Student: How can a nanobody grip a site where aromatic and aliphatic side chains lie among charged groups and polar loops? The target is the bacterial type IV secretion protein Rhs.

Target sequence: MKRLFTLLLIALLSASSAYAQRMYDGSGRQVGRVDGERYYDGSGHQIGRVDGSTIYDGSGRQLGRIDGQRVYNSSGSQIGRIDGERLYSGSGYQMGRIDGERIYDGSGRQIGRADGLRRMQMIVYFYFFM

Starting nanobody: QVQLQESGGGSVQAGGSLTLSCAASGYILRFYTVGWFRQAPGKENEGVAAITFDGDTITYADSVKGRFTISRDNAKDTVYLRMNSLKPEDTAIYYCASKFGLSLRFSRFRYWGQGTQVTVSS

Here is the predicted structure of the unmutated complex.
């Protein structure tokens, strides 16, 4: 009785985790997922994580940080800026746009879709893990 | 369909020069960070050069610094690798690759070309 309940609980948690927050490319193929603060590729390997405002790669090296509406690399140089739905480079070119669950490049072509991600998670994904 | 296409490969004597080109179909390349990679026979794939989509930041592998130049021409939506002072050790298949994001690390490139052969004879 207790073992069966435990196995059911583990299966439910695993199933819930397996399809919660997922990223897809423009063709609809799953290319990653998010679990808590950790980002994974389509093969399930960790490709990074967020700790506060700082973004790290899968090896634990700092990739950058997001401070307000500004995005910085590991050297402290501004590499991006967020303005509403629009995502800019450090030099002011529009790199892309996030509209609902859909992710577009600067020409308006859909390059991805995210299911269940918060907006900040989508922005982190856009700048650091796409 | 998103596709990258390299051109400009070929054979040259040591000390010579070649220019490789990278263009995309199905998307506008100037909105992407672009890198050049190479794989010599019996060696691992290695990053050679990368340029951010806005052209502000460039990186080179140590083995090619001072000899290779990456550049972009936004009017033609094309990225170039000019290779000077070529050595037999530069013989490899050269790949163009692109990614979103602003890291110049030679990781996480998603879209890849088919490759172009560069052969440098002594």
């Amino acid at each position: 009785m207790k073992r069966l309940f435990t196995l059911l609980l583990i299966a439910l948690l695993s199933a819930s985790s397996a399809y919660a927050q997922r990223m897809y490319d423009g063709s609809g193929r799953q290319v990653g997922r998010v679990d808590g603060e950790r980002y994974y590729d389509g093969s399930g390997h960790q490709i990074g994580r967020v700790d506060g405002s700082t973004i790290y790669d899968g090896s634990g090296r700092q990739l950058g940080r997001i401070d307000g509406q500004r995005v910085y690399n590991s050297s402290g140089s501004q590499i991006g800026r967020i303005d509403g739905e629009r995502l800019y480079s450090g030099s002011g070119y529009q790199m892309g746009r996030i509209d609902g669950e859909r992710i577009y490049d600067g020409s308006g072509r859909q390059i991805g879709r995210a299911d269940g991600l918060r907006r900040m998670q989508m922005i982190v994904y856009f700048y650091f893990f796409m | 369909q998103v596709q990258l296409q390299e051109s400009g490969g070929g054979s040259v004597q040591a000390g010579g020069s070649l220019t490789l080109s990278c263009a995309a179909s199905g998307y506008i390349l100037r909105f992407y960070t672009v890198g050049w990679f190479r794989q010599a026979p019996g060696k691992e794939n290695e990053g050679v050069a990368a340029i951010t989509f806005d052209g502000d930041t460039i990186t080179y592998a140590d083995s090619v610094k001072g000899r290779f130049t990456i550049s972009r021409d936004n009017a033609k939506d094309t990225v170039y690798l000019r290779m000077n002072s070529l050595k037999p050790e530069d013989t490899a298949i050269y790949y163009c690759a692109s990614k979103f994001g602003l890291s110049l690390r030679f990781s996480r490139f998603r879209y890849w070309g088919q490759g172009t052969q560069v052969t440098v004879s002594s």

Tutor: It has to cover greasy surface while finding partners for the polar groups it buries. None of these nanobodies has been made or assayed, so all structures and outcomes are predictions. Numbering runs sequentially along each chain, without an antibody scheme. The starting design has no reliable placement on the target.

Student: What does Y32->D in the binder's CDR1 do?

Tutor: Predicted affinity is lower. An aromatic ring gives way to a short acid, but neither version docks convincingly, so contacts cannot explain the result.

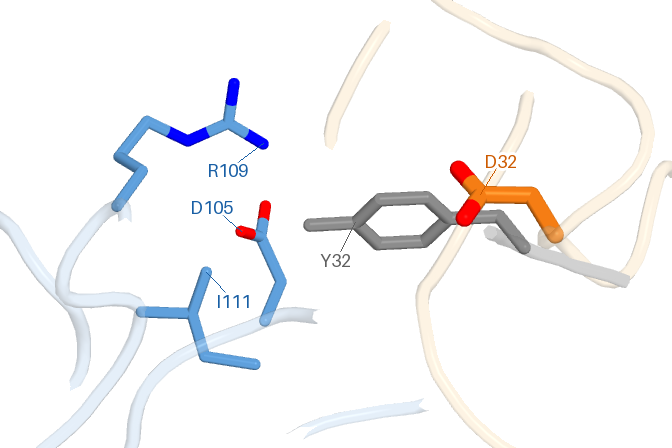
Y32->D with target D105, R109 and I111, showing the old side chain in gray, the new in orange and target residues in blue. Here and below, any dashes link polar atoms that lie close in one sampled model; the text counts only contacts that most of the models share.

Student: And F100->R/L102->Y in CDR3?

Tutor: The calculation favors it, making it the best design so far. A defined pose appears. Binder R100 lies against target I111, F126 and M130, hydrogen-bonds to the F126 backbone and pairs its own backbone with that of M130. Binder Y102 rests on target N73, I79 and F128, with a hydrogen bond to N73 and a backbone pairing with Y127. Both residues combine packing with polar bonding, though neither can take sole credit.

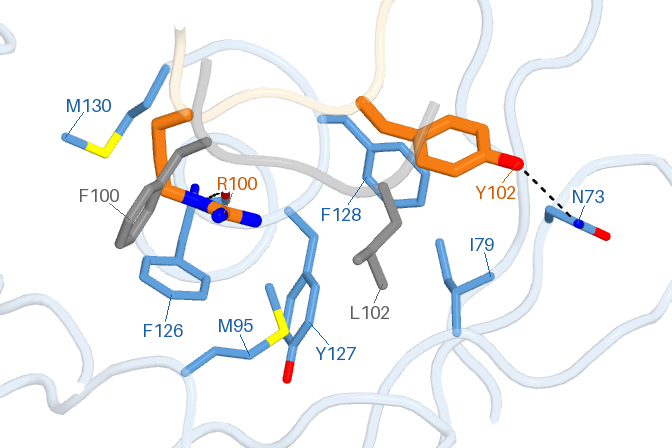
F100->R/L102->Y with target N73, I79, F126, Y127, F128 and M130.

Student: What about adding G26->S/R110->K?

Tutor: That is expected to be a weaker binder. G26 in CDR1 only grazes target R109, whereas R110 in CDR3 forms a salt bridge with target D25, despite the nearby positive charge of target R29. After the substitutions the pose is uncertain. Lysine keeps the charge, so arginine's shape may matter, or the loop may need its glycine.

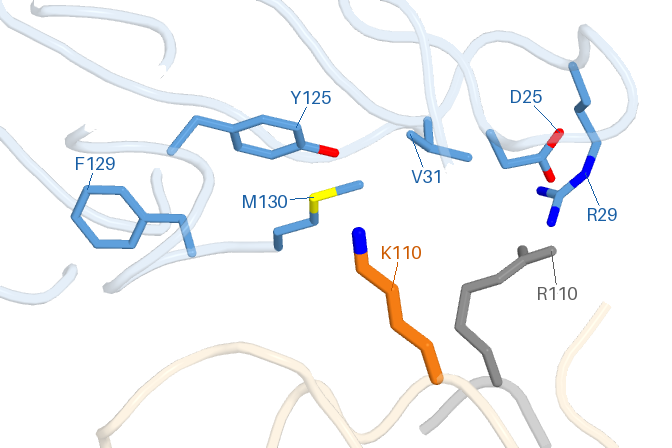
R110->K with target D25, R29 and V31.

Student: How does R110->S fare alone?

Tutor: Predicted affinity is much lower, and no dependable pose remains. Serine is short and neutral, so losing arginine's reach and its salt bridge to target D25 is a plausible cause.

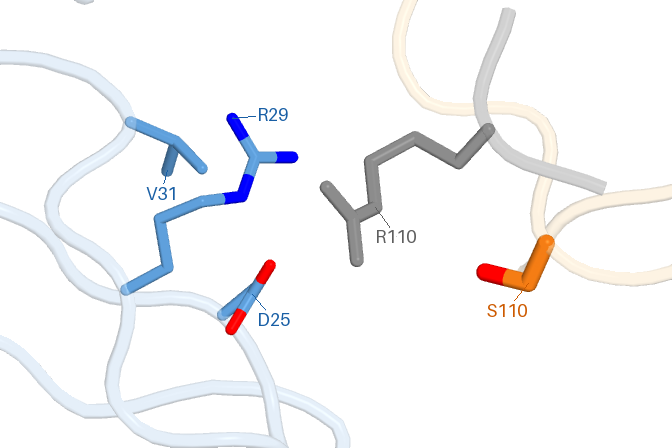
R110->S with target D25, R29 and V31.

Student: What happens with R100->I/G101->Y in CDR3?

Tutor: It is strongly disfavored by the calculation. Both original residues make backbone hydrogen bonds with target M130, and the variant cannot be placed reliably. Isoleucine has no polar side chain, and tyrosine may crowd the space that glycine fits.

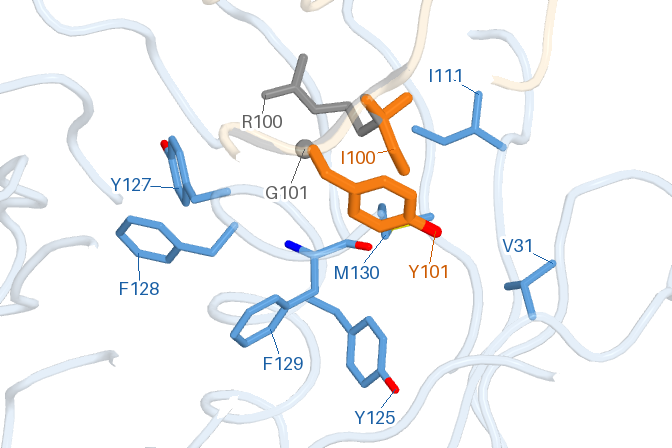
R100->I/G101->Y, overlaid on the earlier design's pose, with target I111, Y125, F129 and M130.

Student: And F53->W/Y111->Q?

Tutor: Predicted affinity is much higher, and this becomes the best design so far. In CDR2, W53 keeps phenylalanine's contacts with target I79 and M95, and its larger ring also reaches Y127. In CDR3, Q111 gives up tyrosine's hydrogen bond to target R109, while binder Y32 gains one to that residue. Fuller hydrophobic coverage may help, but the two substitutions are not separated.

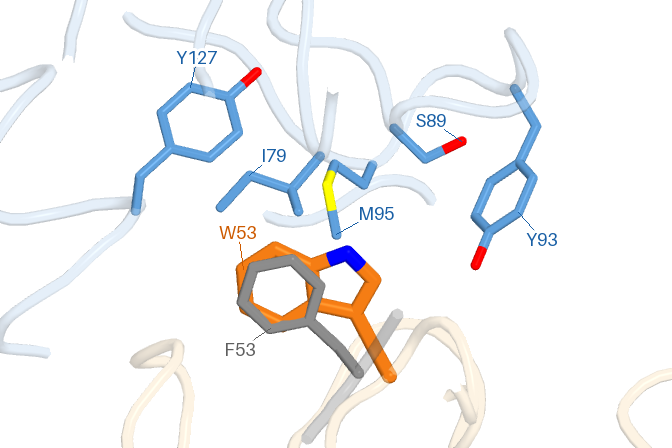
F53->W with target I79, M95 and Y127.

Student: From there, what does R110->Y do?

Tutor: The calculation disfavors it. In the current pose, binder R110 lies against target V31, near R29, while tyrosine merely brushes target M130. The D25 salt bridge is absent beforehand, so arginine's packing may count too.

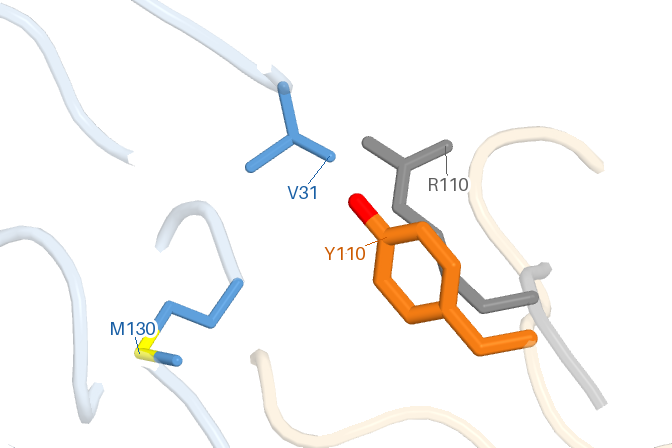
R110->Y with target V31 and M130.

Student: What of T57->S/R100->F?

Tutor: It is expected to be a much weaker binder. F100 covers target M95, I111, F126 and M130 but lacks arginine's hydrogen bonds. Binder G101 also loses its backbone bond to target M130, and binder Y102 its packing against F128. In CDR2, S57 gives up only a faint contact with target N73, so the disturbed CDR3 seems the likelier cause.

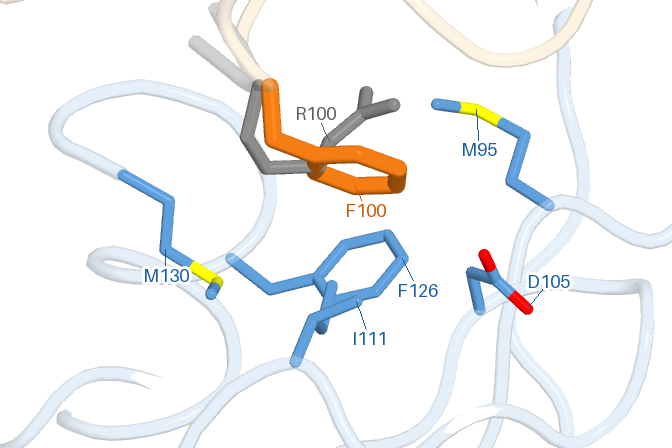
R100->F with target M95, I111, F126 and M130.

Student: And R30->I/R100->V?

Tutor: Predicted affinity is far lower. Position 30 in CDR1 has no lasting target contact either way. V100 still touches target I111 and F126, but loses M130 and the hydrogen bonds. The nanobody shifts, and its V2 leaves target R109. Valine may be too short and nonpolar to anchor the loop.

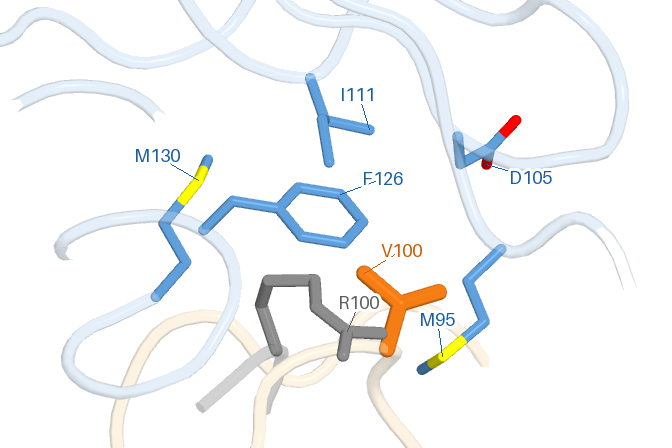
R100->V with target I111, F126 and M130.

Student: How about R100->M/S103->W?

Tutor: Predicted affinity is lower. M100 lies against target D105, I111, F126 and M130, without arginine's hydrogen bonds. In CDR3, W103 trades serine's light touch on target F128 for packing against D57 and L63. CDR1 and CDR2 gain contacts, while binder Y102 loses its packing against target F128. The added contacts apparently do not repay the losses.

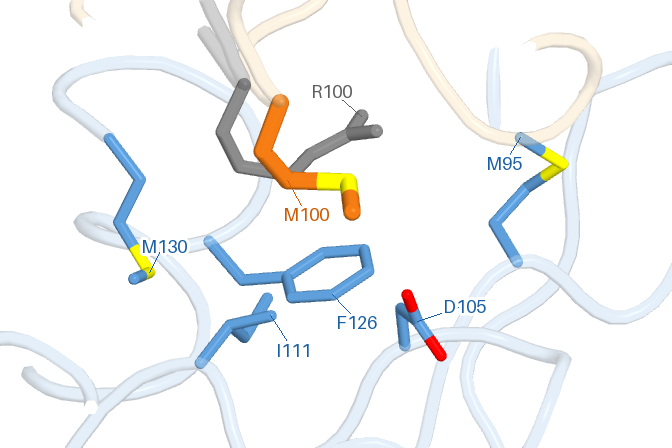
R100->M with target D105, I111, F126 and M130.

Student: What does Y27->F/Y102->W give?

Tutor: A design that the calculation heavily disfavors, with no trustworthy pose. Y27 in CDR1 only skims target D105 and R109, whereas binder Y102 fits against target N73, I79 and F128. Tryptophan is bulkier and lacks the hydroxyl, which may spoil that fit, though F27 could contribute.

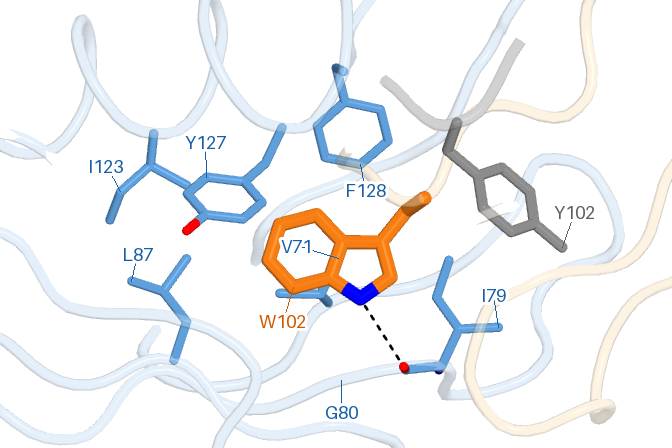
Y102->W with target I79, Y127 and F128.

Student: And R30->K/R105->F?

Tutor: A much weaker binder is expected. K30 just grazes target Y93. In CDR3, R105 has a salt bridge to target D57 and a hydrogen bond to S59, while phenylalanine only rests against D57, probably a poor match for that acid. Binder V2, I28 and F31 also lose contacts, although binder R108 gains a bond to the target's V31 backbone.

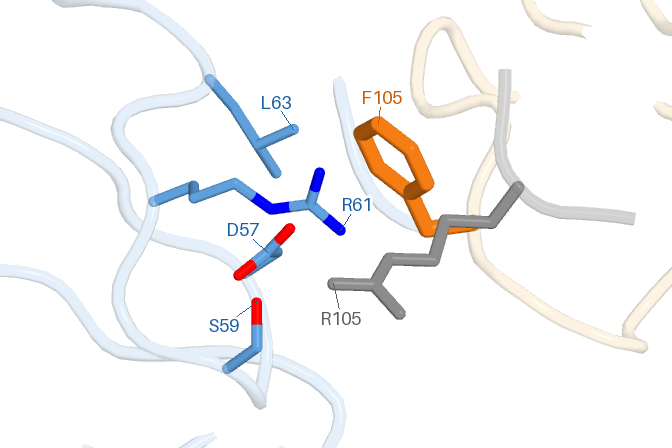
R105->F with target D57 and S59.

Student: What about R30->V/W53->F?

Tutor: Predicted affinity is much lower, and the pose becomes uncertain. Binder R30 has no stable contact to lose, whereas W53 spans target I79, M95 and Y127. That suggests the larger ring matters, without isolating it.

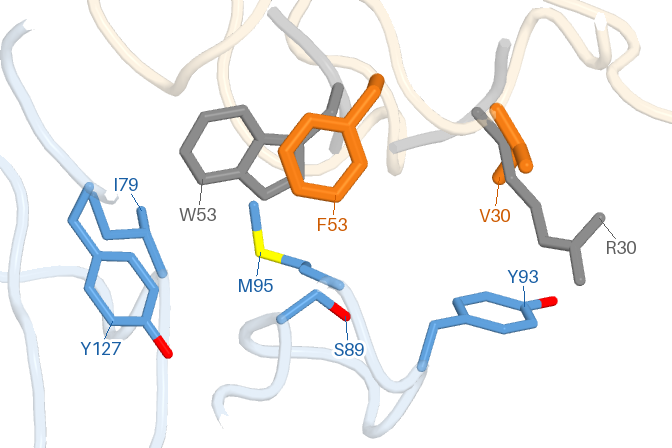
R30->V/W53->F with target I79, Y93, M95 and Y127.

Student: How does Y27->K/R100->I compare?

Tutor: It is strongly disfavored by the calculation. K27 loses tyrosine's light contacts with target D105 and R109. I100 touches target D105 and F126 without arginine's hydrogen bonds. The nanobody shifts, pairing its R105 with target D41 while its V2, I28 and F31 lose packing. A hydrophobic residue at 100 again seems a poor anchor.

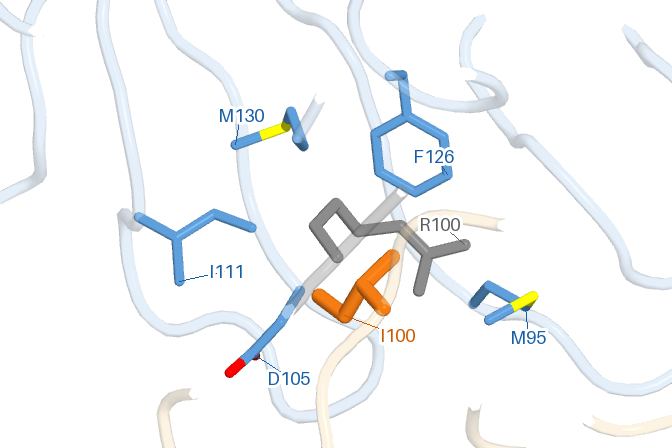
R100->I with target D105, I111, F126 and M130.

Student: And F106->Q in CDR3?

Tutor: This is expected to be a stronger binder and is now the best design so far. Phenylalanine has no persistent contact, but glutamine lies against target I47 and G58 and hydrogen-bonds to S59 and the G58 backbone. Its amide seems to suit this polar patch. Binder Y102 and S103 also gain backbone pairings with target F128.

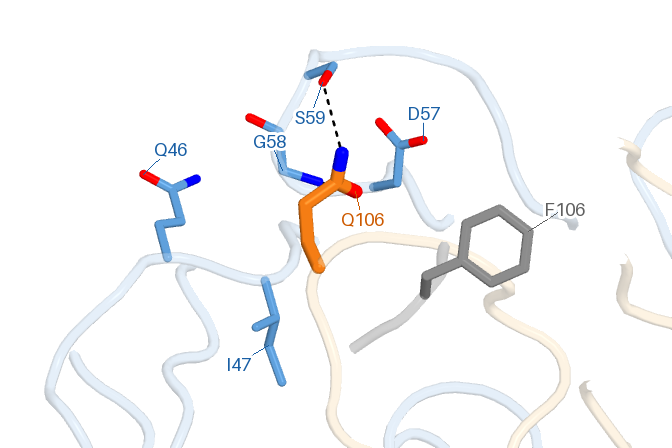
F106->Q, with the old binder overlaid on the new pose, beside target I47, G58 and S59.

Student: What does Y27->D do to that design?

Tutor: Predicted affinity is lower. Where tyrosine lightly touches target D105 and R109, aspartate forms a salt bridge with R109 but sits near the negative D105. Binder Y32 loses its hold on D105, and binder V2 leaves R109. Repulsion and those losses probably outweigh the new ion pair.

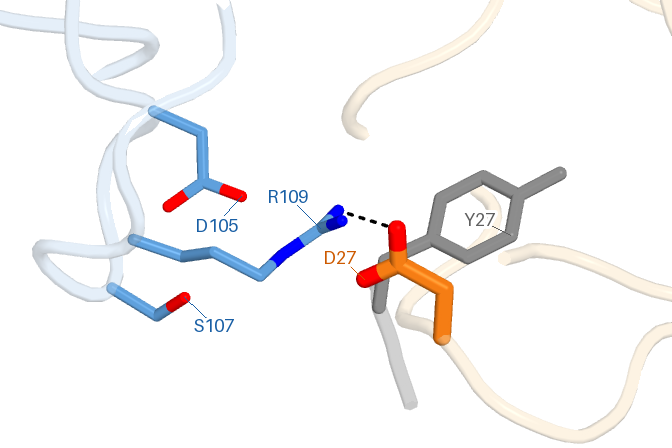
Y27->D with target D105, S107 and R109.

Student: And Y27->D/W53->Y?

Tutor: The calculation disfavors it. D27 brings the same mixed charges and neighboring losses. Y53 keeps target M95 and hydrogen-bonds to the I79 backbone, but loses tryptophan's packing against I79 and Y127. Gains elsewhere, including a salt bridge from binder R100 to target D105, apparently fail to compensate.

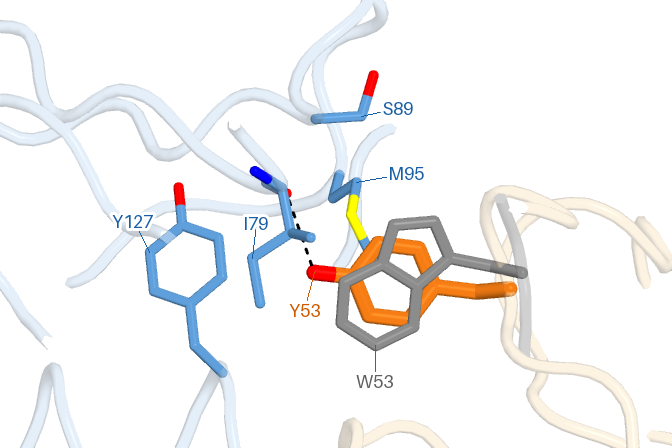
W53->Y with target I79, M95 and Y127.

Student: What about I28->T/F31->Y in CDR1?

Tutor: Predicted affinity is higher, and both substitutions are kept. T28 touches target S107 more lightly than isoleucine does. Y31 retains phenylalanine's contacts with target Y93, M95 and G106 and extends to D105 and S107. Binder W53 gains hydrogen bonds with target I79 and Y93, and binder D54 with the G90 backbone, though W53 leaves target Y127 and binder S103 leaves L63. The loops may seat better, through either substitution or both.

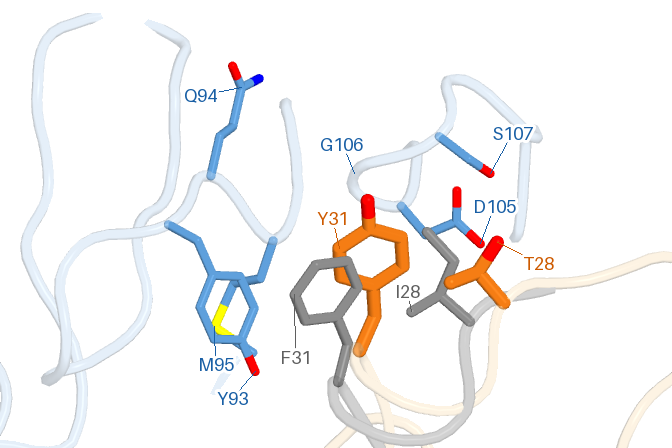
I28->T/F31->Y with target Y93, M95, D105, G106 and S107.

Student: Which design is best overall?

Tutor: That one, with much higher predicted affinity than the start and a confidently modelled interface. It carries I28->T/F31->Y/F53->W/F100->R/L102->Y/F106->Q/Y111->Q.

Final sequence: QVQLQESGGGSVQAGGSLTLSCAASGYTLRYYTVGWFRQAPGKENEGVAAITWDGDTITYADSVKGRFTISRDNAKDTVYLRMNSLKPEDTAIYYCASKRGYSLRQSRFRQWGQGTQVTVSS

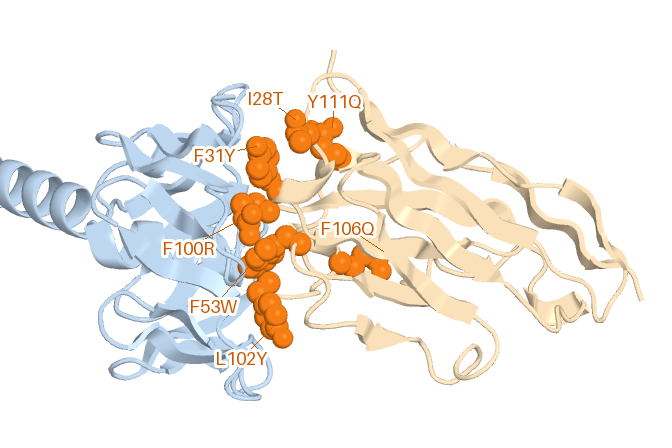
The final complex, with the target pale blue, the binder pale orange and side chains that differ from the start as orange spheres.

Student: So what does this target want from a binder?

Tutor: The predictions favor side chains that both pack and hydrogen-bond. At the center, binder residues 100 to 103 bond to the target backbone from F126 to M130, with arginine at 100, glycine at 101 and tyrosine at 102. Tryptophan at 53 covers target I79 and M95, while tyrosines at 31 and 32 meet the region around target D105. Arginine at 110 reaches target D25 and V31, and arginine at 105 seems worth keeping. Glutamine is favored over phenylalanine at 106, although its contacts do not persist in the final model.

The calculation disfavors aspartate at 27 or 32 and every replacement tried at 110. It also disfavors each design that swaps R100 for a hydrophobic residue, though all of those carry a second substitution. The trade to avoid appears to be extra greasy contact at the cost of hydrogen bonds to the target's backbone.